# Shaping a minibinder against LafX

The target is LafX from Aeromonadaceae.

Target sequence: MEKRNPVSPPAENPVPPAPSAACGRAELGPIFARLLMLQQSTAQACEAGQWGWLSELDKQLKKALEELAPYRHQLNARQRDLLQRFAEQYRAQWSRVRLQAEALDSQLDQLRQQHQGTLAYDWVSQLEDEA

Starting binder sequence: PEEEEIILLILFSRYYILYIMIMLASPSKKKKKGGPGARKKAEEAMEKMIEFFESLLRRFRRRR

Co-folded model of the target and the binder:
Amino acid sequence: MEKRNPVSPPAENPVPPAPSAACGRAELGPIFARLLMLQQSTAQACEAGQWGWLSELDKQLKKALEELAPYRHQLNARQRDLLQRFAEQYRAQWSRVRLQAEALDSQLDQLRQQHQGTLAYDWVSQLEDEA
Amino acid sequence: PEEEEIILLILFSRYYILYIMIMLASPSKKKKKGGPGARKKAEEAMEKMIEFFESLLRRFRRRR
């Protein structure tokens, strides 16, 4: 014998509008909040030279971006603009990491010939054309 | 010793992360260039970058 509440679940009176759940996906708000925090944290770790911490922050950033990827076609112009600005800031951090890598290891200098003449340059040039 | 691997992992992950950010920020209809297979070129460049970093990682692991 099934015994159901005589009335629809009254605990489901309309919950006050959850943050940005109306027409977007409920997970977009928390993902962007985390991305904004990661933007500040990576900049701080990079400036302070905390490379181990930066590696951990980059893992979290990768996960957040992968969680965002299924919603790619639902991003509005403001959200895309935020991602573009984060990408520009993130790219600026890149040159600091490269300088540190070059200072630490002569083997990276040995492989720099390939970097100057081939693959990594093509990759960066293509990204700049697309941006 | 292990610091070299950490730095290389950071460099690799940053290329990949930057690629994802740019792809997410740019809808596909932003291809105003009309270049033949610009998406395919970006995917091929990403594959070449992965091979480059895998080669570097193998060198460092063998040097140990």
């Amino acid at each position: 014998m099934e015994k159901r509440n005589p009335v629809s679940p009254p605990a489901e009176n309309p919950v006050p509008p959850a943050p940005s759940a109306a027409c977007g996906r409920a997970e977009l708000g928390p993902i962007f909040a985390r991305l904004l925090m990661l933007q500040q944290s990576t900049a701080q770790a990079c400036e302070a030279g905390q490379w181990g911490w930066l590696s951990e922050l980059d893992k979290q950033l990768k996960k957040a971006l992968e969680e965002l990827a299924p919603y790619r076609h639902q991003l509005n112009a403001r959200q895309r603009d935020l991602l573009q600005r984060f990408a520009e800031q993130y790219r600026a951090q890149w040159s600091r990491v490269r300088l540190q890598a070059e200072a630490l290891d002569s083997q990276l200098d040995q492989l720099r010939q390939q970097h100057q003449g081939t693959l990594a340059y093509d990759w960066v040039s293509q990204l700049e054309d697309e941006a | 010793p292990e610091e070299e691997e950490i730095i290389l992992l950071i460099l690799f992950s940053r290329y990949y992360i930057l690629y994802i950010m740019i792809m997410l920020a740019s809808p596909s209809k932003k291809k105003k260039k009309g270049g033949p297979g610009a998406r395919k070129k970006a995917e091929e460049a990403m594959e070449k970058m992965i091979e480059f970093f895998e080669s570097l990682l193998r060198r460092f692991r063998r040097r140990r």

All structures and binding effects described here are computed, not measured.

## The binder's two helices

Does swapping leucine 56 to phenylalanine and phenylalanine 60 to asparagine, in the binder's second helix, weaken or strengthen binding? Neither; predicted binding is about steady. The swaps move an aromatic ring one turn along the helix, but neither design docks reliably. The start remains the baseline, the best design so far.

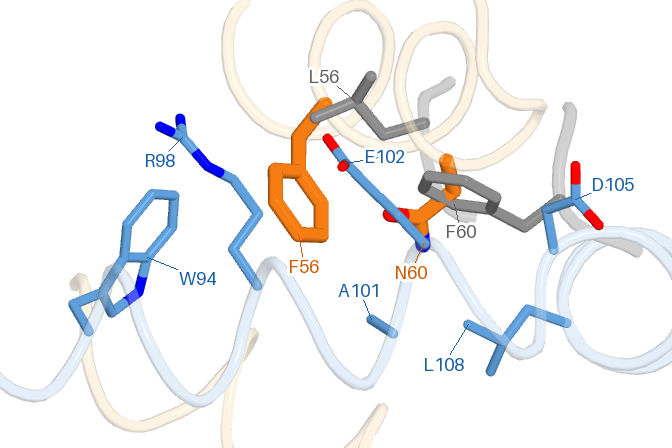
Leucine 56 to phenylalanine and phenylalanine 60 to asparagine near target Trp94 and Asp105, with old side chains gray, new ones orange and target residues blue. Throughout, dashed lines are the polar contacts of just the one model drawn; the description keeps to bonds found in a majority of the models.

After tyrosine 16 to phenylalanine, isoleucine 17 to threonine, methionine 21 to lysine and arginine 59 to lysine, does the binder bind more or less avidly? Less avidly, by prediction. Polar residues at 17 and 21 may spoil a hydrophobic face of the first helix, though no dependable pose confirms this.

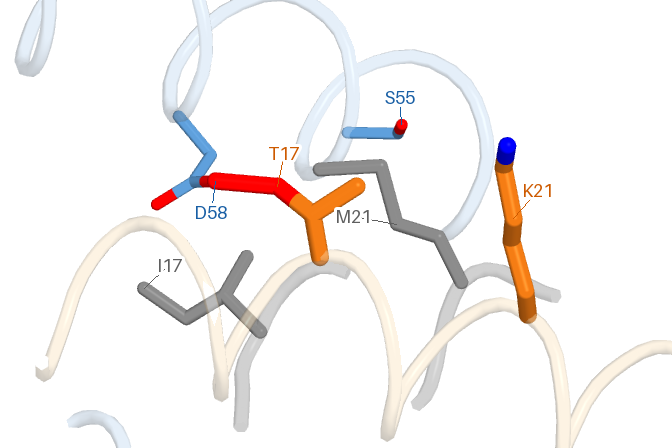
Isoleucine 17 to threonine and methionine 21 to lysine, with target Ser55 and Asp58.

How do isoleucine 7 to valine and leucine 24 to glutamate alter the interaction? The modelled interaction is diminished. Both ends of the first helix lose hydrophobic surface, but the docking is too uncertain to supply a cause.

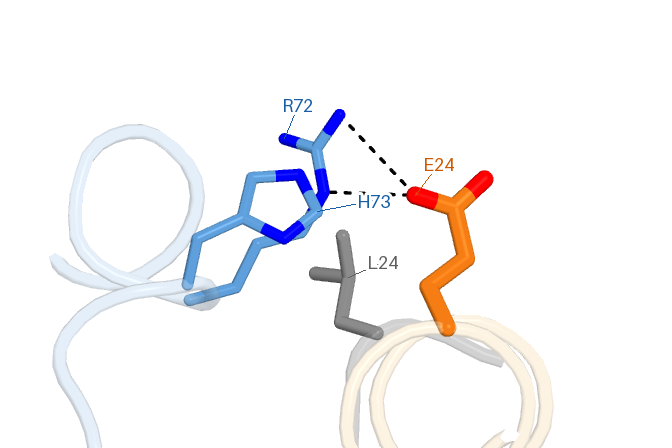
Leucine 24 to glutamate, with target Arg72 and His73.

Is the variant with isoleucine 10 to methionine and leucine 18 to glutamine better, worse or tied? Roughly tied, as computed. These first-helix swaps add flexibility and polarity without settling the binder's position, and neither is kept.

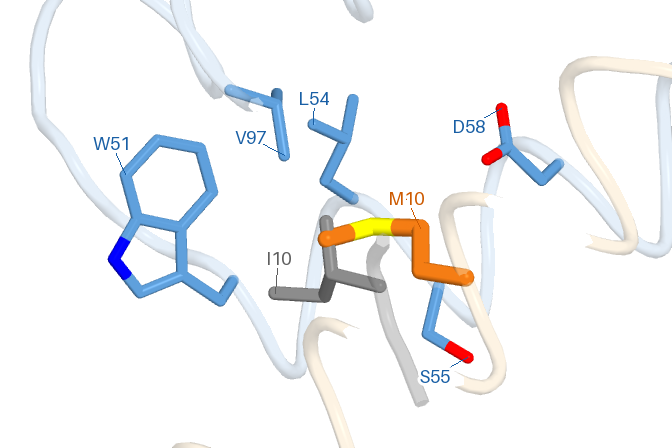
Isoleucine 10 to methionine, with target Trp51, Leu54 and Val97.

With alanine 25 to proline and methionine 46 to glutamine, is binding less or more avid than the baseline's? Less avid, in the prediction. Proline may distort the first helix's end, and glutamine makes the second more polar, but no trustworthy contacts test either explanation.

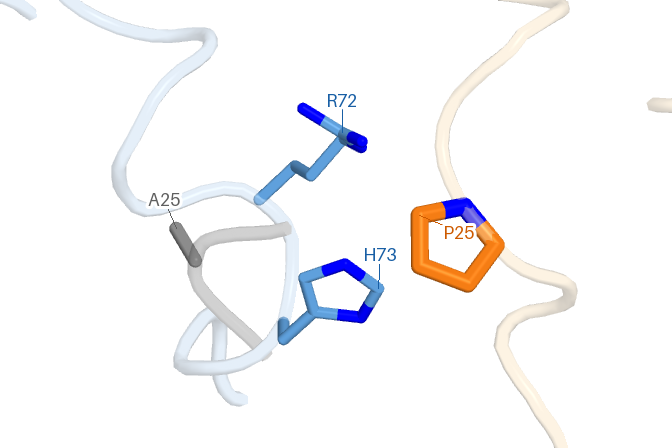
Alanine 25 to proline, with target Arg72 and His73.

Do isoleucine 7 to tyrosine and arginine 14 to tyrosine improve affinity? No, predicted affinity drops. The first helix gains bulky rings and loses a positive charge; with its placement unresolved, the reason stays open.

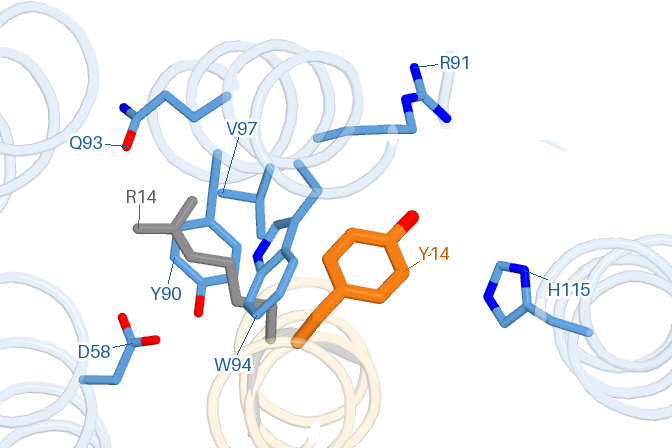
Arginine 14 to tyrosine, with target Asp58, Tyr90 and Trp94.

Do glutamate 4 to proline and phenylalanine 60 to histidine weaken or strengthen binding? Neither; computed binding hardly moves. These swaps near opposite ends of the chain leave the docking uncertain and are not retained.

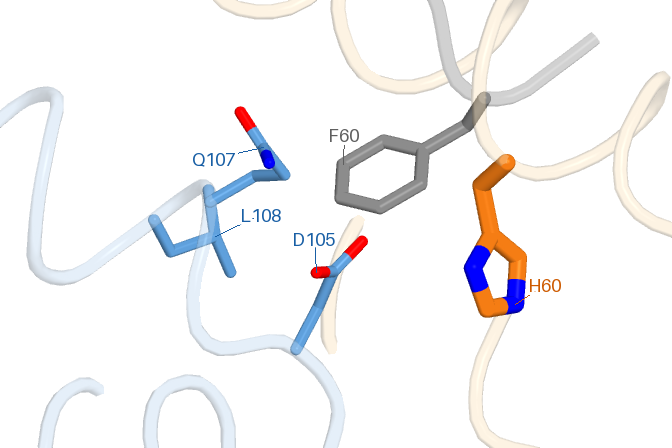
Phenylalanine 60 to histidine, with target Asp105 and Leu108.

## Around target Trp94

After leucine 11 to isoleucine and arginine 59 to asparagine, is binding more or less avid? Apparently neither; the prediction is much the same. A pose does emerge, with the binder's first-helix Ile11 against target Trp94 and Ala101, while second-helix Asn59 finds no lasting partner. The start is still the baseline.

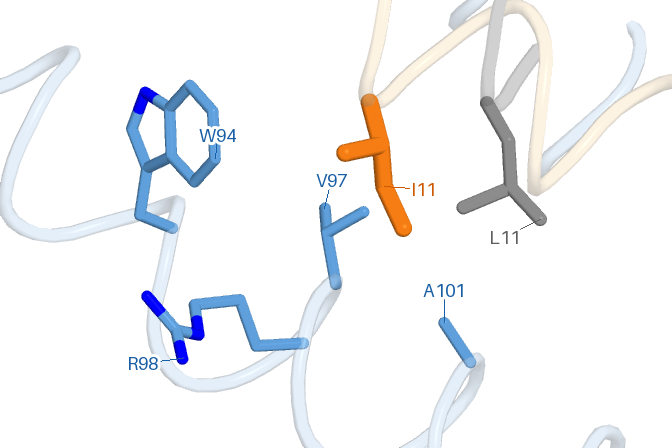
Leucine 11 to isoleucine, with target Trp94 and Ala101.

How do glutamate 4 to threonine and lysine 48 to aspartate alter the interaction? The predicted interaction is greatly enhanced, and this variant becomes the baseline. Unlike the start, it docks in a defined way. On the binder's second helix, Asp48 hydrogen-bonds to target Trp94 and forms a salt bridge with target Arg98, which lysine would tend to repel. First-helix Thr4 only grazes target Leu104 and Leu108. Charge matching is a plausible reason, but neither swap is tested alone.

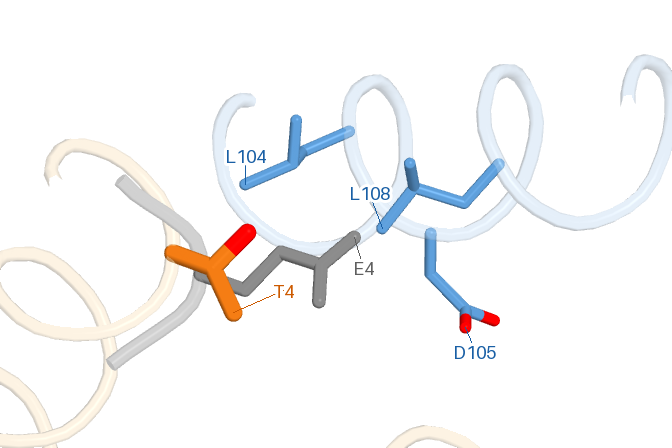
Glutamate 4 to threonine, with target Leu104, Asp105 and Leu108.

## The first helix and its neighbors

Is the variant with isoleucine 10 to valine, alanine 25 to leucine and glycine 35 to glutamate better, worse or tied? Better, as modelled, and all three swaps carry forward. The smaller Val10 keeps target Ser55 and Val97 but releases Trp51 and Leu54. Leu25 offers more hydrophobic bulk to the same target residues, Leu83 and Gln84, and loop residue Glu35 brushes the latter. Elsewhere, binder Ser13 gains a hydrogen bond to target Asp58 and binder Leu24 reaches target Leu65, so the helix may be better seated.

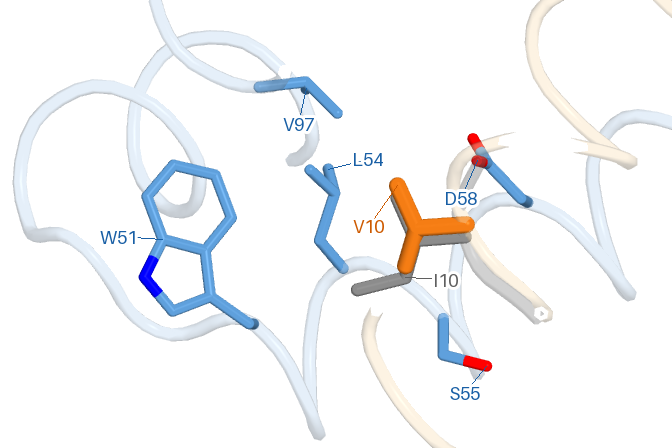
Isoleucine 10 to valine, with target Trp51, Ser55 and Val97.

With methionine 21 to isoleucine, methionine 23 to leucine, leucine 25 to alanine and lysine 41 to glutamate, is binding less or more avid? Far less avid, by prediction. Binder Ile21 trades target Leu61 for Leu83, while positions 23 and 25 keep their partners. Second-helix Glu41 nearly loses the contact lysine had with target Arg91, and binder Arg14 loses its hydrogen bond to target Tyr90. Several disturbances may add up.

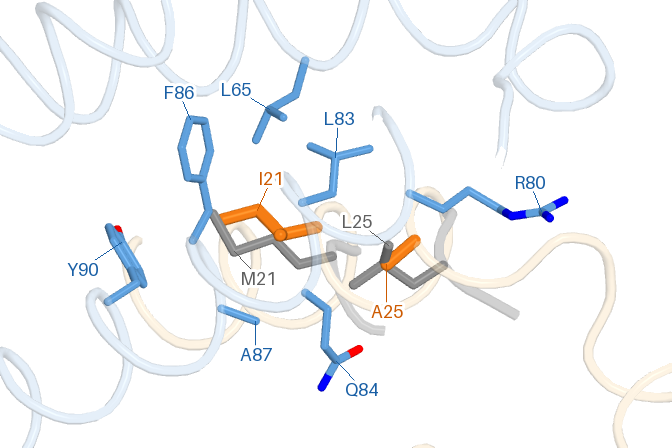
Methionine 21 to isoleucine and leucine 25 to alanine, with target Leu65, Leu83 and Tyr90.

Do arginine 14 to lysine, isoleucine 17 to valine and phenylalanine 52 to threonine improve affinity? No, expected affinity is about steady, so the baseline stands. Lys14 preserves the salt bridge to target Asp58 and the hydrogen bonds to Tyr90 and Gln93, and adds packing against Trp94 and Val97. That may offset the smaller side chains: Val17 lets go of target Asp58, and second-helix Thr52 of target Ala101 and Glu102.

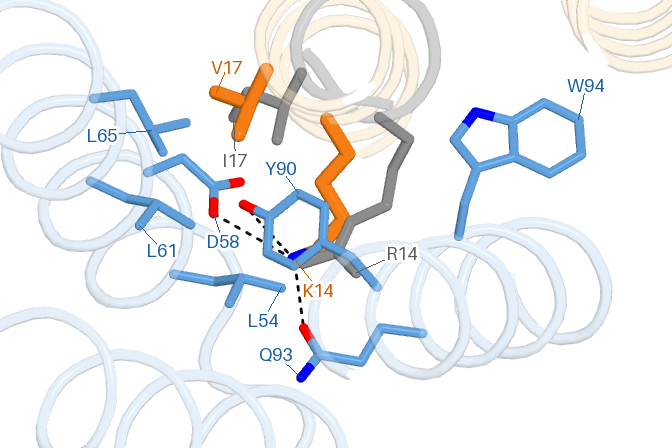
Arginine 14 to lysine and isoleucine 17 to valine, with target Asp58, Leu61 and Tyr90.

Do phenylalanine 12 to serine, arginine 14 to lysine, tyrosine 16 to aspartate and methionine 49 to alanine weaken or strengthen binding? They sharply weaken predicted binding, and the pose becomes unreliable. In the baseline, Tyr16 lies against target Lys62 and hydrogen-bonds to Glu66, which aspartate could repel. Binder Met49 meets target Trp94, which alanine may not reach, while Phe12 has no stable target partner. Lysine 14 is tolerated in the preceding variant, so suspicion falls on the other swaps.

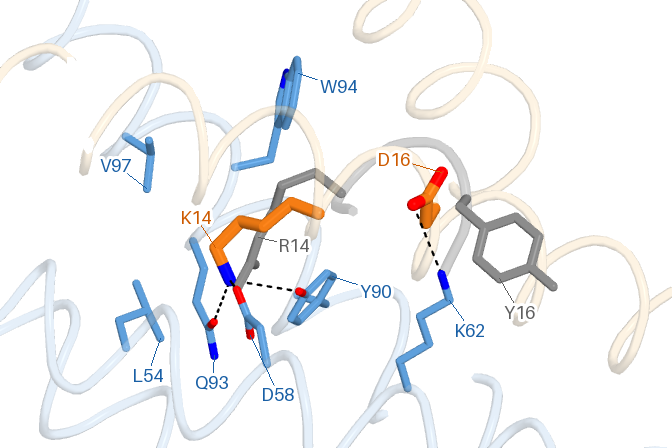
Arginine 14 to lysine and tyrosine 16 to aspartate, with target Asp58, Lys62 and Tyr90.

## The loop and the flanking helical faces

After leucine 11 to lysine, serine 26 to glycine, serine 28 to isoleucine and glutamate 35 to proline, is binding more or less avid? Much less avid, the computation suggests, with no clear docking. Lysine brings a charge where binder Leu11 meets the target's nonpolar Trp94 and Ala101, probably a poor match. The other three positions, all in the loop, have little or no target contact but could affect the fold.

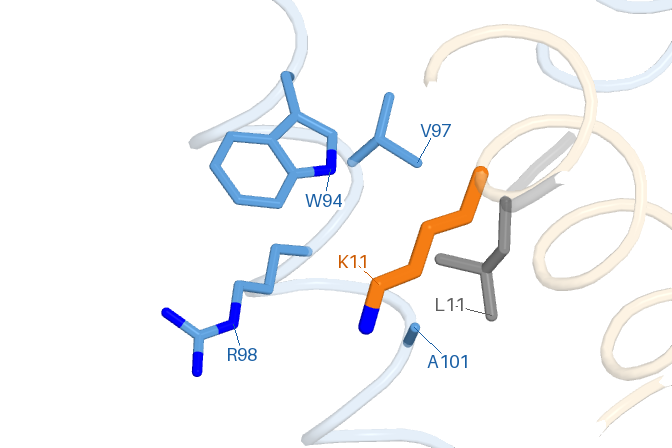
Leucine 11 to lysine, with target Trp94, Arg98 and Ala101.

How do methionine 21 to leucine, lysine 41 to glutamate and arginine 63 to valine alter the interaction? The modelled interaction is greatly diminished. At the second helix's end, Arg63 holds target Asp105 through a salt bridge and a hydrogen bond to its backbone; valine can form neither and touches only target Arg112. Binder Leu21 also loses target Leu61. Glu41 gains a salt bridge to target Arg91, apparently too little to compensate.

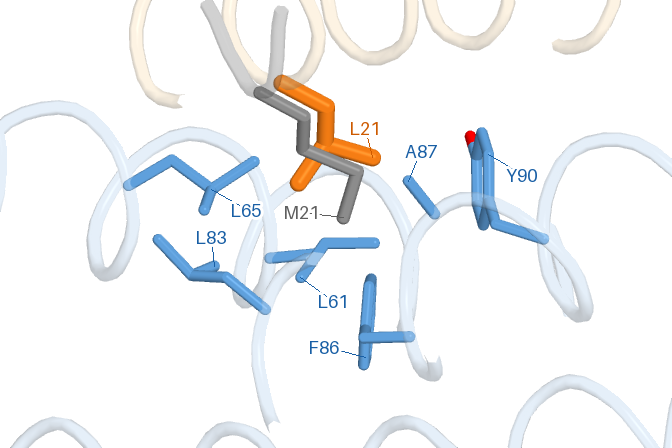
Methionine 21 to leucine, with target Leu61, Leu65 and Tyr90.

Is the variant with tyrosine 19 to leucine and alanine 38 to leucine better, worse or tied? Far worse, as predicted, and its placement is uncertain. The second helix's small Ala38 rests against target Glu88, where leucine may not fit. First-helix Tyr19 makes no consistent target contact, though it could support the binder's own structure.

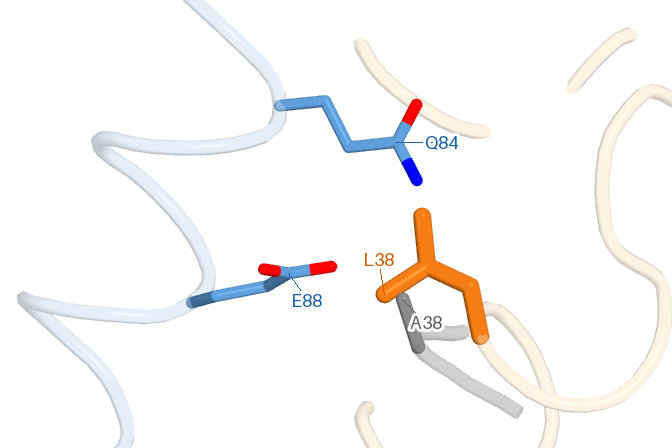
Alanine 38 to leucine, overlaid on the baseline pose, with target Gln84 and Glu88.

## Around target Asp58 and Leu65

With phenylalanine 12 to isoleucine, arginine 14 to glutamate and serine 26 to proline, is binding less or more avid? Far less avid, as computed. Glu14 puts a negative charge beside target Asp58, forfeiting the salt bridge along with the hydrogen bonds to target Tyr90 and Gln93. The pose shifts, and binder Ser13 also loses Asp58. Ile12 stays off the target and loop Pro26 meets target Arg80, so repulsion is the likeliest cause, though it is not isolated.

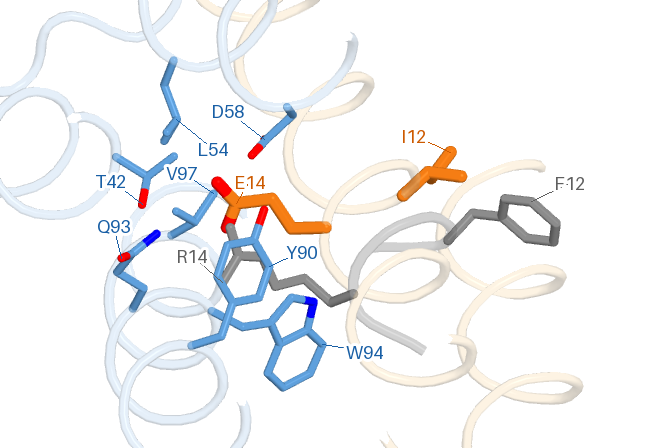
Arginine 14 to glutamate and phenylalanine 12 to isoleucine, with target Asp58, Tyr90 and Gln93.

Do isoleucine 7 to leucine, isoleucine 20 to valine, leucine 56 to glutamine and phenylalanine 60 to glutamine improve affinity? No, predicted affinity drops steeply, and no convincing pose remains. In the baseline, Ile7 meets target Gln100, Ala101 and Leu104, Ile20 meets target Leu65, Leu56 meets target Asp105, and Phe60 skims target Asp105 and Leu108. Reshaping the first pair while making the second polar may loosen both helices.

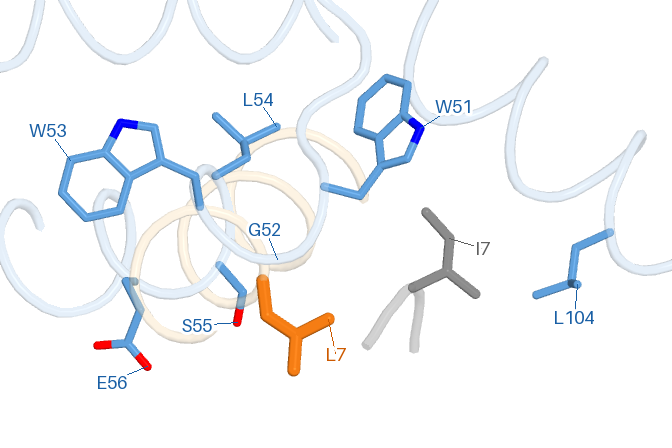
Isoleucine 7 to leucine, overlaid on the baseline pose, with target Trp51 and Leu104.

Do leucine 11 to isoleucine, serine 13 to tyrosine, methionine 21 to leucine and leucine 24 to isoleucine weaken or strengthen binding? They strengthen predicted binding, and all four first-helix swaps are kept. Tyr13 gives up serine's hydrogen bond but spreads its ring across target Asp58, Lys59 and Lys62. The others narrow their contacts: Ile11 to target Trp94, Leu21 to target Leu65 and Ala87, and Ile24 to target Ala69 and Arg72. Meanwhile, binder Val10 gains target Trp51 and Leu54, and Ile17 gains target Leu65. The benefit may come from the ring, the repacking or both.

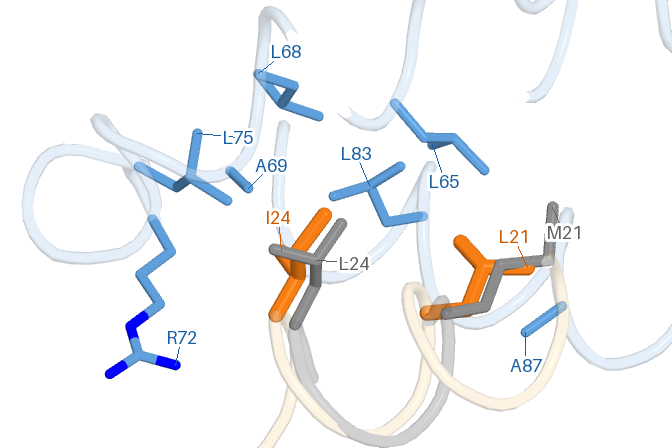
Leucine 24 to isoleucine and methionine 21 to leucine, with target Leu65, Ala69, Arg72 and Ala87.

## The whole interface

That variant is the best overall, predicted to bind far better than the start and with a confidently modelled interface. It carries Thr4, Val10, Ile11, Tyr13, Leu21, Ile24, Leu25, Glu35 and Asp48.

Final sequence: PEETEIILLVIFYRYYILYILIMILSPSKKKKKGEPGARKKAEEAMEDMIEFFESLLRRFRRRR

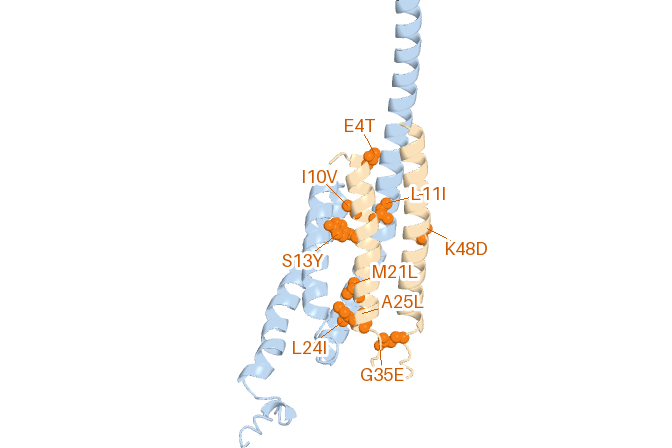
The final complex, with the target pale blue, the binder pale orange and side chains changed from the start as orange spheres.

The predictions favor a hydrophobic stripe on the binder's first helix, at positions 6, 7, 10, 11, 17, 18, 20, 21, 24 and 25, running from target Trp51 past Tyr90 to Leu65 and Leu83. Within it, position 14 suits a long, positive side chain, arginine or lysine, that pairs with target Asp58. Tyrosines at 13 and 16 flank the stripe at target Lys62.

On the second helix, they favor Asp48 facing target Trp94 and Arg98, with bulky, nonpolar Met49 and Phe52 against that tryptophan. Farther along, binder Leu56 and Phe60 supply packing, while Arg59 and Arg63 pair with target Asp105 and Asp109.

They disfavor variants with acidic residues at binder positions 14, 16 or 41, lysine at 11, extra bulk at 38, glutamines at both 56 and 60, or valine at 63. Each of these is tested alongside other swaps, so its individual cost remains an inference.